# Antibody mutations at the interface with GTNG_0390

The target was UPF0435 protein GTNG_0390 from Geobacillus thermodenitrificans.

Target sequence: MDLSKRSAENVEYMIEQLKQKLKVMNFDALKPSHFSEEWYDELKDIYEMVMKRETFSPSEMQAIVEELGNLRKK

Starting antibody Fv, with the heavy chain (HC) and light chain (LC) each numbered sequentially: VH: EVQLVQSGAEVKKPGSSVKVSCKASGYIFYGYGISWVRQAPGQGLEWMGEILIRNGKTYYAQKFQGRVTITADESTSTAYMELSSLRSEDTAVYYCARLIPTRFLGFEYWGQGTLVTVSS VL: NFMLTQPHSVSESPGKTVTISCTRSSGSIGDQLVQWYQQRPGSAPTTVIYRDSERMSGVPDRFSGSIDSSSNSASLTISGLKTEDEADYYCQSFDLSNRTPVFGGGTKLTVL

The two are predicted to dock like this:
């Protein structure tokens, strides 16, 4: 997957991968339809940070999910 | 061009409060956050807290919890930081800075700073 | 939770290259993106590097940022040093566990 290309498909891909990696079922935070290309680079920064680590503490997971929620479209 | 213009210097007595303003221009204020960082004379940068304009969420450094209040007025594109129960060690230059909605990055543009002097 | 440690001061001659280090005390420097700020005497900080190595608009390409996993540090490198580069430099990252930005203590660069 070439994430250097800004696209709605890549947004959906990143959100789905994040959802699987973090094992979180938060409808408000991790629904692909709630994200747009507006903050693509910031979403990609979070995606790469999460994908390079194997584990996260509960506090770290909460922080990641909260920050993803702050990137949602209105 | 992005600009953050802060209110002028203030001289305060111990026990009082100060409210510093930060007026933003050159971008869509709603889309970004405003963070507050202070610097005591001869010292480094110290984060105080921030507000995300889009959702109104505020975050405060534990050291300042209970003494600092950060607000924003979307209609005037202005953020405010109010620090109460002032002490001499609160003498510092107070900066506002623009934050991207995610807090994981940093501060892109900085205001000119507001000197607050607390003396008897 | 973690600290970012910078040398208190560095100095170098005009035209030379200086590197300012930013060492993370616990956890990996690569876990969170690193920013660098320049503060000239009497002035507000300005952002020079973000996302580890990206220059802000208007920053000369002689400023560069990098990450070294083996030393658990970030570095700001300034080549072709000019007297106008004399300033305090701060690194900054984010403490994910405590949900707070973390600044380094700052480095005073003197150009002699």

All structures and binding outcomes here were computed, not measured.

## HC Asn55 to Tyr

HC Asn55, in CDR-H2, hydrogen-bonded to target Asn70. With Tyr in its place, predicted affinity was essentially unaltered. The ring lay against target Asn70 and the residue bonded to its backbone, probably offsetting the contacts that HC Leu52 and Tyr59 lost there. The mutation was not kept.

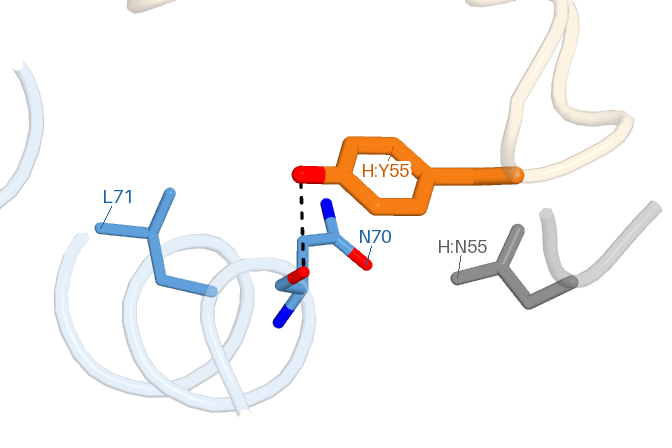
HC Asn55 to Tyr beside target Asn70 and Leu71, with the old side chain gray, the new one orange and target residues blue. Only one of the repeated predictions is pictured each time, with dashes for its possible hydrogen bonds; the text goes by what most predictions agree on, which may be fewer bonds.

## LC Asp31 to Gln, Leu96 to Ile and Arg99 to Met

LC Asp31, in CDR-L1, touched target Arg53. In CDR-L3, LC Leu96 rested on target Glu60, Ala63 and Ile64, while LC Arg99 contacted target Ser59, Gln62 and Ala63. The takeaway was that predicted binding held steady, and the parent sequence stayed.

LC Gln31 still touched target Arg53, LC Ile96 met target Met49 and Glu60, and LC Met99 met target Ala63 and Glu67. One set of packing contacts apparently replaced another.

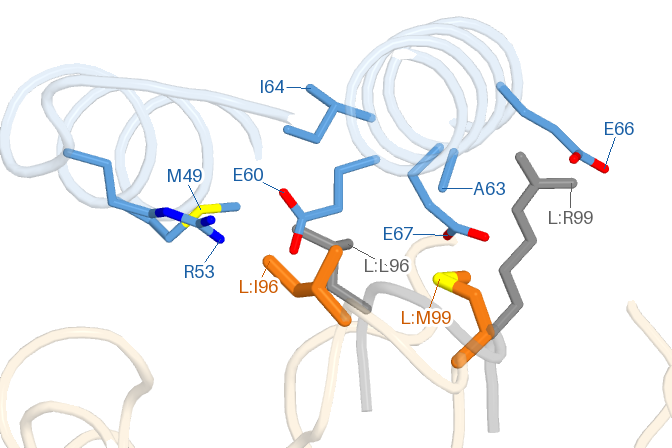
LC Leu96 to Ile and Arg99 to Met near target Met49, Glu60, Ala63 and Glu67.

## HC Asn55 to Asp

This mutation replaced the amide bonded to target Asn70 with a carboxylate. The candidate's modelled affinity sank below that of the parent sequence, and it was dropped. HC Asp55 hardly reached target Asn70. Neighbouring contacts disappeared as they had with Tyr, but Asp offered no packing of its own in return, and its charge probably suited this acidic target poorly.

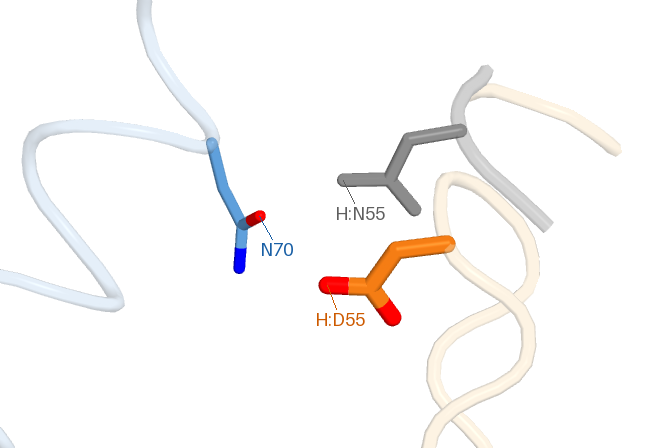
HC Asn55 to Asp beside target Asn70.

## HC Tyr32 to Ile, Asn55 to His and Leu105 to His

HC Tyr32, in CDR-H1, had no lasting contact, HC Asn55 bonded to target Asn70, and HC Leu105, in CDR-H3, grazed target Asp45. Computed against the parent sequence, the outcome was flat for binding, and nothing was carried forward.

Like Tyr, HC His55 lay against target Asn70 and bonded to its backbone. HC His105 leaned on target Asp45, while HC Ile32 made only faint contacts. Any benefit may have been cancelled by the loss of HC Lys57's salt bridge to target Glu66.

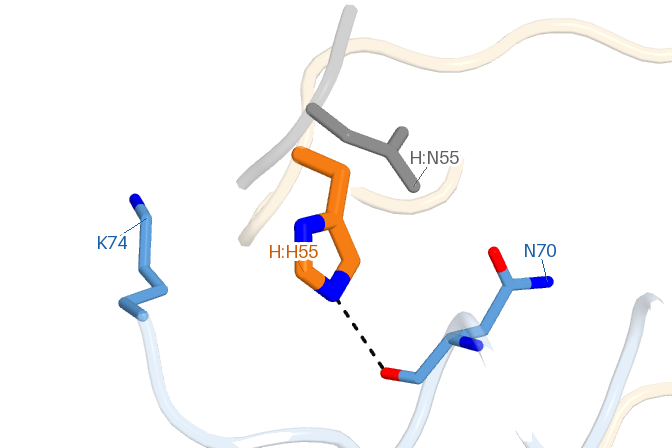
HC Asn55 to His near target Asn70 and Lys74.

## HC Pro101 to Lys

HC Pro101, in CDR-H3, only brushed target Trp39 and Glu67. In the prediction, the Lys candidate bound more strongly than the parent sequence, and so replaced it.

HC Lys101 lay along target Asp41 and Glu42 and formed a salt bridge with Asp41. A long, flexible, positive side chain could reach an acidic patch that proline's compact ring had left unused, which likely explained the gain.

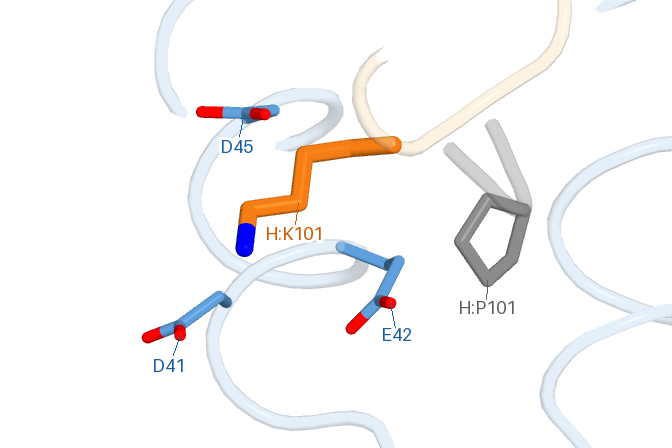
HC Pro101 to Lys near target Asp41, Glu42 and Asp45, with the old binder laid onto the new pose.

## LC Arg51 to Lys and Leu96 to Arg

LC Arg51, in CDR-L2, formed a salt bridge with target Asp45, and LC Leu96 sat against target Glu60, Ala63 and Ile64. Predicted affinity for this pair was severely compromised, and both mutations were discarded.

LC Lys51 preserved the bridge. LC Arg96 kept leucine's partners but brought a positive charge close to target Arg53, and HC Lys101 lost contacts with target Asp41 and Glu42. Repulsion at a partly nonpolar site was a plausible cause, although neither mutation was tested alone.

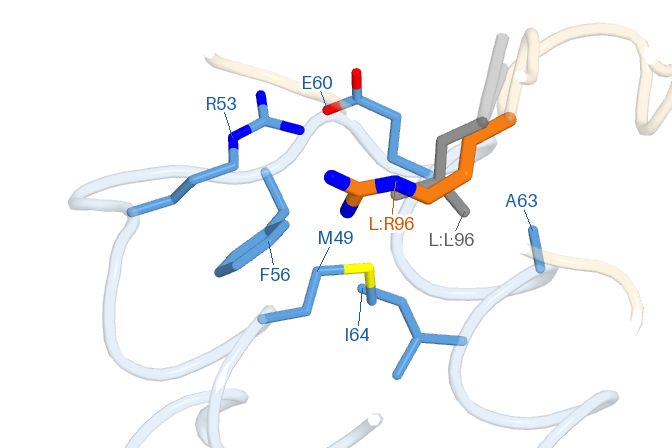
LC Leu96 to Arg among target Met49, Arg53, Glu60, Ala63 and Ile64.

## HC Arg54 to Asn, with LC Gln32 to Tyr and Ser97 to Glu

HC Arg54, in CDR-H2, touched target Trp39 and bonded through its own backbone to target Lys74. LC Gln32 touched target Met49, and the LC Ser97 backbone bonded to target Ser59. Here the takeaway was a sharp deterioration in predicted binding, so the parent sequence remained.

Both backbone bonds survived, as did the contact with target Met49. However, LC Glu97 sat near the like charge of target Glu60, and LC Asp31 lost its salt bridge to target Arg53. These changes may have contributed, but the mutations' effects could not be separated.

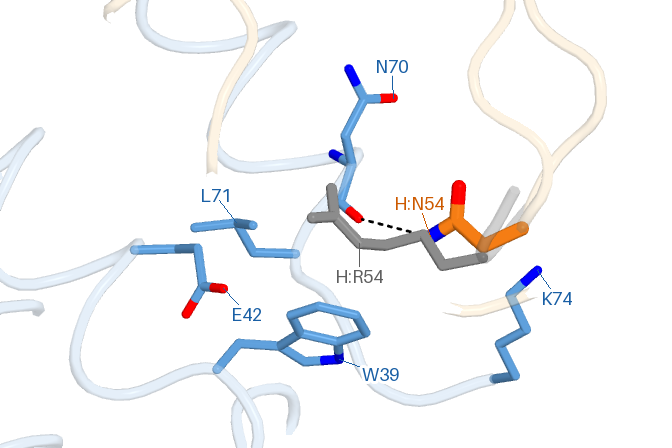
HC Arg54 to Asn near target Trp39, Asn70 and Lys74.

## LC Gln32 to Tyr and Ser97 to Tyr

Aromatic rings replaced LC Gln32, beside target Met49, and LC Ser97, beside target Ser59. This candidate's expected affinity fell far below that of the parent sequence, and it was set aside.

LC Tyr32 added hydrogen bonds to target Arg53 and Glu60, and LC Tyr97 lay on target Ser59 and Glu60. Yet HC contacts with target Trp39, Asp41 and Lys74 were lost, suggesting that extra bulk shifted the antibody. Both this candidate and the previous one carried LC Tyr32 and replaced LC Ser97, so either position could have been responsible.

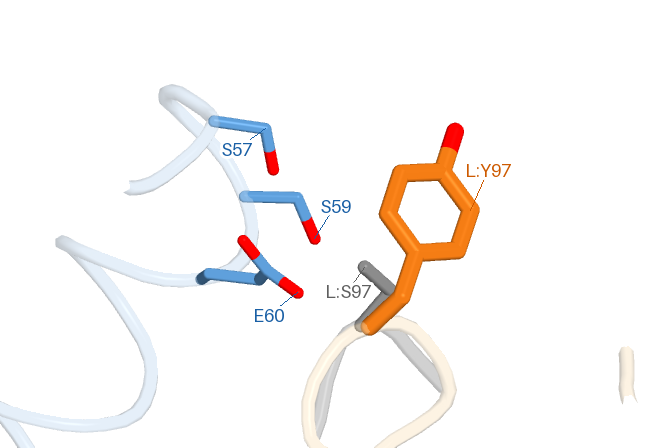
LC Ser97 to Tyr beside target Ser57, Ser59 and Glu60.

## HC Leu52 to Ile and LC Arg99 to Ser

HC Leu52, in CDR-H2, rested on target Asn70. LC Arg99 bonded to target Ser59, touched Ala63 and paired with Glu66. The computed outcome was negative for binding, and the parent sequence was retained.

HC Ile52 still met target Asn70, but LC Ser99 scarcely reached target Ala63, and HC Tyr59 lost its hold on target Glu66. The differently branched isoleucine may have disturbed CDR-H2, though this pair alone could not establish that.

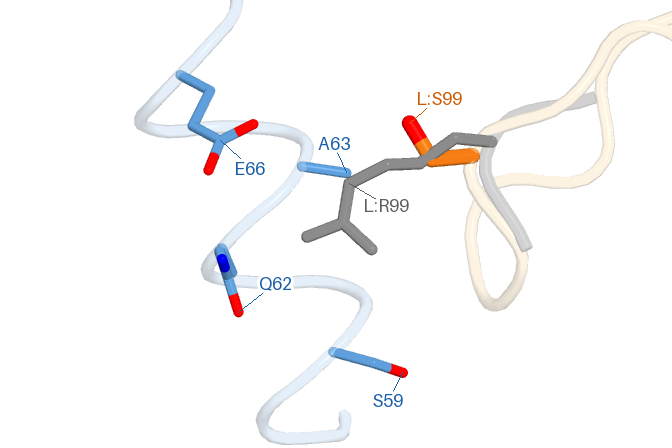
LC Arg99 to Ser near target Ser59, Gln62, Ala63 and Glu66.

## HC Gly31 to Arg

HC Gly31, in CDR-H1, made glancing contact with target Trp39 and Glu42. As modelled, the Arg candidate seemed to bind about as strongly as the parent sequence and was not adopted. HC Arg31 bonded to the backbone of target Glu38, while HC Lys101 lost its bridge to target Asp41, perhaps an even trade.

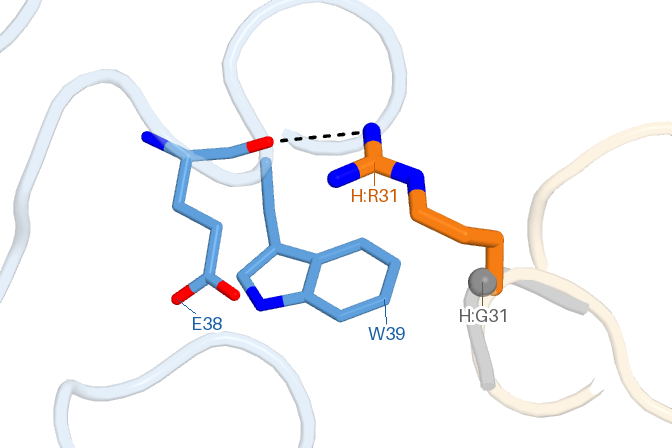
HC Gly31 to Arg beside target Glu38 and Trp39.

## LC Leu33 to Tyr

LC Leu33, in CDR-L1, skimmed target Lys52. Predicted affinity with Tyr was about the same, leaving the parent sequence in place. The ring approached target Glu48, Met49 and Lys52, but probably too loosely to matter.

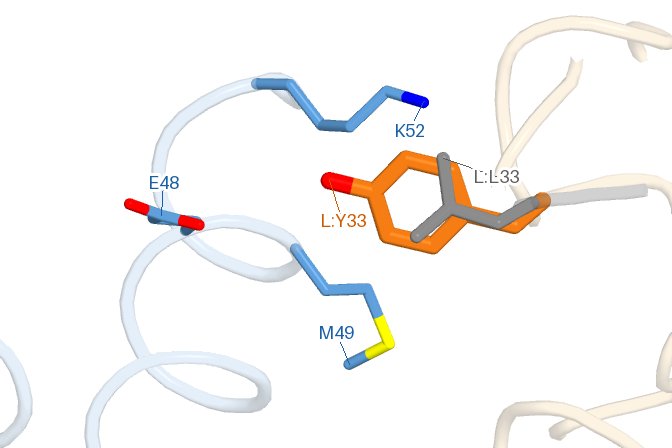
LC Leu33 to Tyr near target Glu48, Met49 and Lys52.

## LC Glu54 to Gln, Met56 to Pro and Arg99 to Ser

LC Glu54 and Met56, in CDR-L2, had no stable target contact, whereas LC Arg99 engaged target Ser59, Ala63 and Glu66. The upshot was that computed binding held steady, and these mutations were not kept.

LC Gln54 and Pro56 stayed off the target, and LC Ser99 again gave up arginine's bonds. Those bonds thus looked dispensable, pointing toward HC Ile52 in the earlier loss, unless the CDR-L2 mutations compensated here.

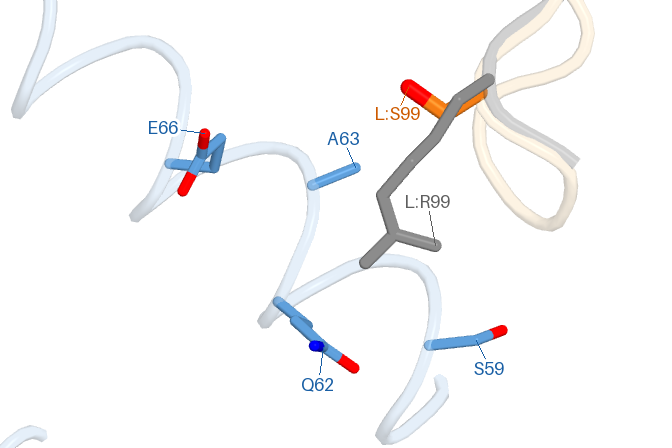
LC Arg99 to Ser alongside target Ser59, Gln62, Ala63 and Glu66.

## HC Gly31 to Arg and Tyr32 to His, with LC Leu33 to Tyr

HC Gly31 lay just within reach of target Trp39 and Glu42, HC Tyr32 had no steady partner, and LC Leu33 brushed target Lys52. This candidate's predicted affinity rose slightly, making it the new parent sequence.

HC Arg31 bonded to the target Glu38 backbone, lay on Trp39 and formed a salt bridge with Glu42. LC Tyr33 settled against target Met49 and Lys52. Neither had helped alone, and HC His32 made no lasting contact, so the gain may have come from the combination or from an indirect effect of the histidine.

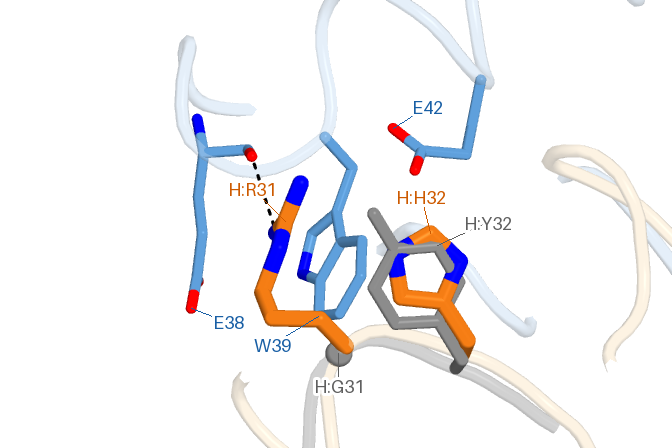
HC Gly31 to Arg and Tyr32 to His near target Glu38, Trp39 and Glu42.

## LC Arg99 to Leu

LC Arg99 still bonded to target Ser59, touched Ala63 and bridged to Glu66. Against the parent sequence, the computed outcome for Leu was flat, so Arg stayed. LC Leu99 retained only the packing against target Ala63, more direct evidence that this position probably did not need a charge.

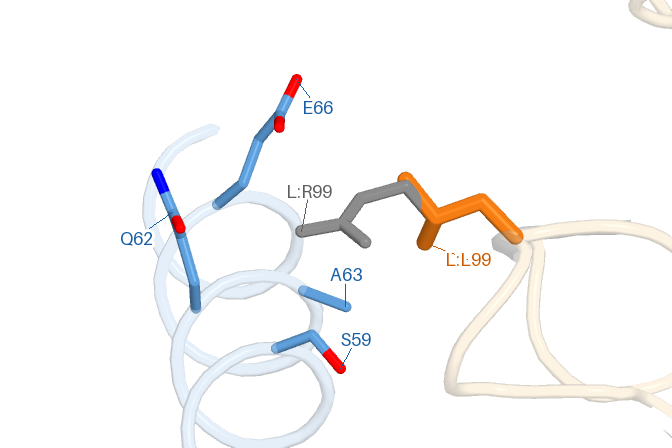
LC Arg99 to Leu near target Ser59, Gln62, Ala63 and Glu66.

## HC Ile28 to Thr and Leu105 to Ser

HC Ile28, in CDR-H1, had no steady contact, and HC Leu105 now pressed against target Asp45. The candidate was predicted to bind slightly more strongly than the parent sequence, and both mutations were carried forward.

HC Ser105 hydrogen-bonded to target Asp45, and neighbouring HC Phe104 gained contact with target Ile46. A hydroxyl likely suited the carboxylate better than a hydrocarbon did. HC Thr28 remained off the target, though an indirect contribution could not be excluded.

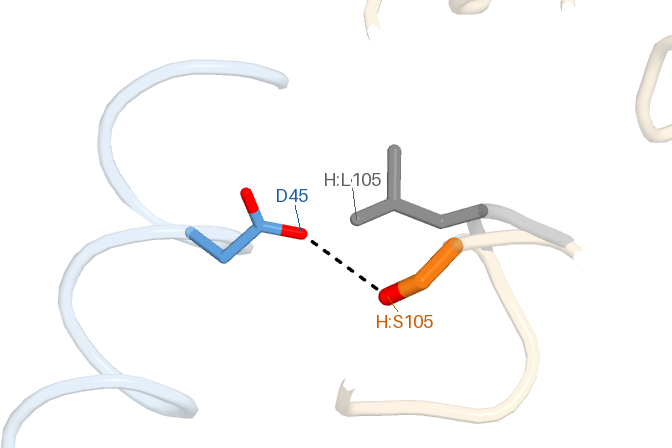
HC Leu105 to Ser beside target Asp45.

## HC Arg31 to Asp and Phe104 to His, with LC Arg99 to Leu

HC Arg31 engaged target Glu38, Trp39 and Glu42. HC Phe104 nestled among target Ile46, Met49, Ile64 and Glu67, and LC Arg99 contacted target Ser59, Gln62, Ala63 and Glu66. Predicted affinity was compromised, and the candidate was dropped.

HC Asp31 all but lost contact with its acidic surroundings. HC His104 bonded to target Asp45 but left Ile64 and Glu67, while LC Leu99 touched target Ala63 and Glu67. Since LC Leu99 had been tolerated alone, the charge reversal, the more polar ring or both were the likelier causes.

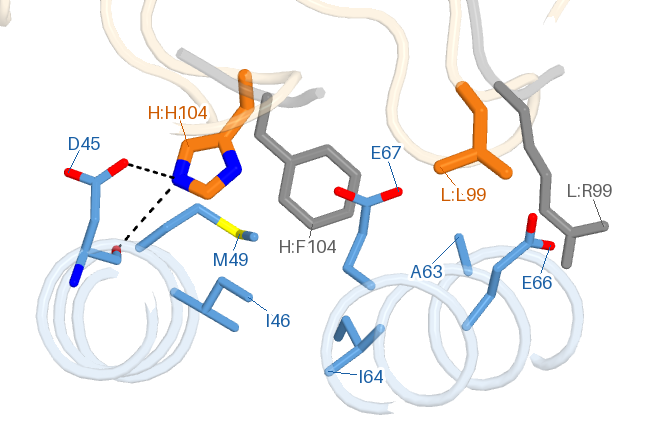
HC Phe104 to His and LC Arg99 to Leu near target Asp45, Ile46, Met49, Ala63, Ile64 and Glu67.

## The final sequence and the target's preferences

The best design combined HC Ile28 to Thr, Gly31 to Arg, Tyr32 to His, Pro101 to Lys and Leu105 to Ser with LC Leu33 to Tyr. Its predicted binding was far better than the starting antibody's, and its interface was modelled with confidence.

Final sequence: VH: EVQLVQSGAEVKKPGSSVKVSCKASGYTFYRHGISWVRQAPGQGLEWMGEILIRNGKTYYAQKFQGRVTITADESTSTAYMELSSLRSEDTAVYYCARLIKTRFSGFEYWGQGTLVTVSS VL: NFMLTQPHSVSESPGKTVTISCTRSSGSIGDQYVQWYQQRPGSAPTTVIYRDSERMSGVPDRFSGSIDSSSNSASLTISGLKTEDEADYYCQSFDLSNRTPVFGGGTKLTVL

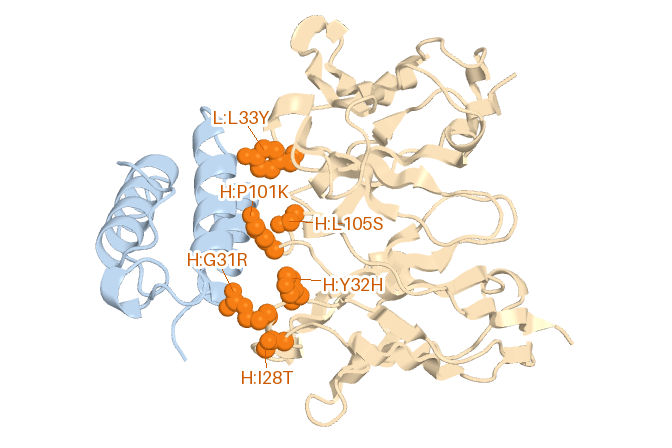
The whole final complex, with the target pale blue, the binder pale orange and side chains that differ from the start as orange spheres.

The predictions favored long, positive side chains facing the target's acidic stretch from Glu38 to Asp45. HC Lys101 was the only mutation to help alone, although its bridge to target Asp41 did not persist. HC Arg31, the small hydroxyl of HC Ser105 and the ring of LC Tyr33 were favored only within combinations.

Nonpolar HC Phe104 and LC Leu96 carried the packing around target Ile46, Met49, Ala63 and Ile64. LC Asp31, Arg51 and Asp52 supplied complementary charges to target Arg53, Asp45 and Lys52, respectively. HC Leu52, Asn55 and Tyr59 held target Asn70, with an uncharged hydrogen-bonding residue preferred at HC 55. LC 99 was comparatively permissive.

The predictions argued against Asp at HC 55. With less certainty, because the mutations came in groups, they also disfavored like charges near the target (HC Asp31, LC Arg96 and LC Glu97), bulky rings at LC 32 and 97, Ile at HC 52 and a polar ring at HC 104.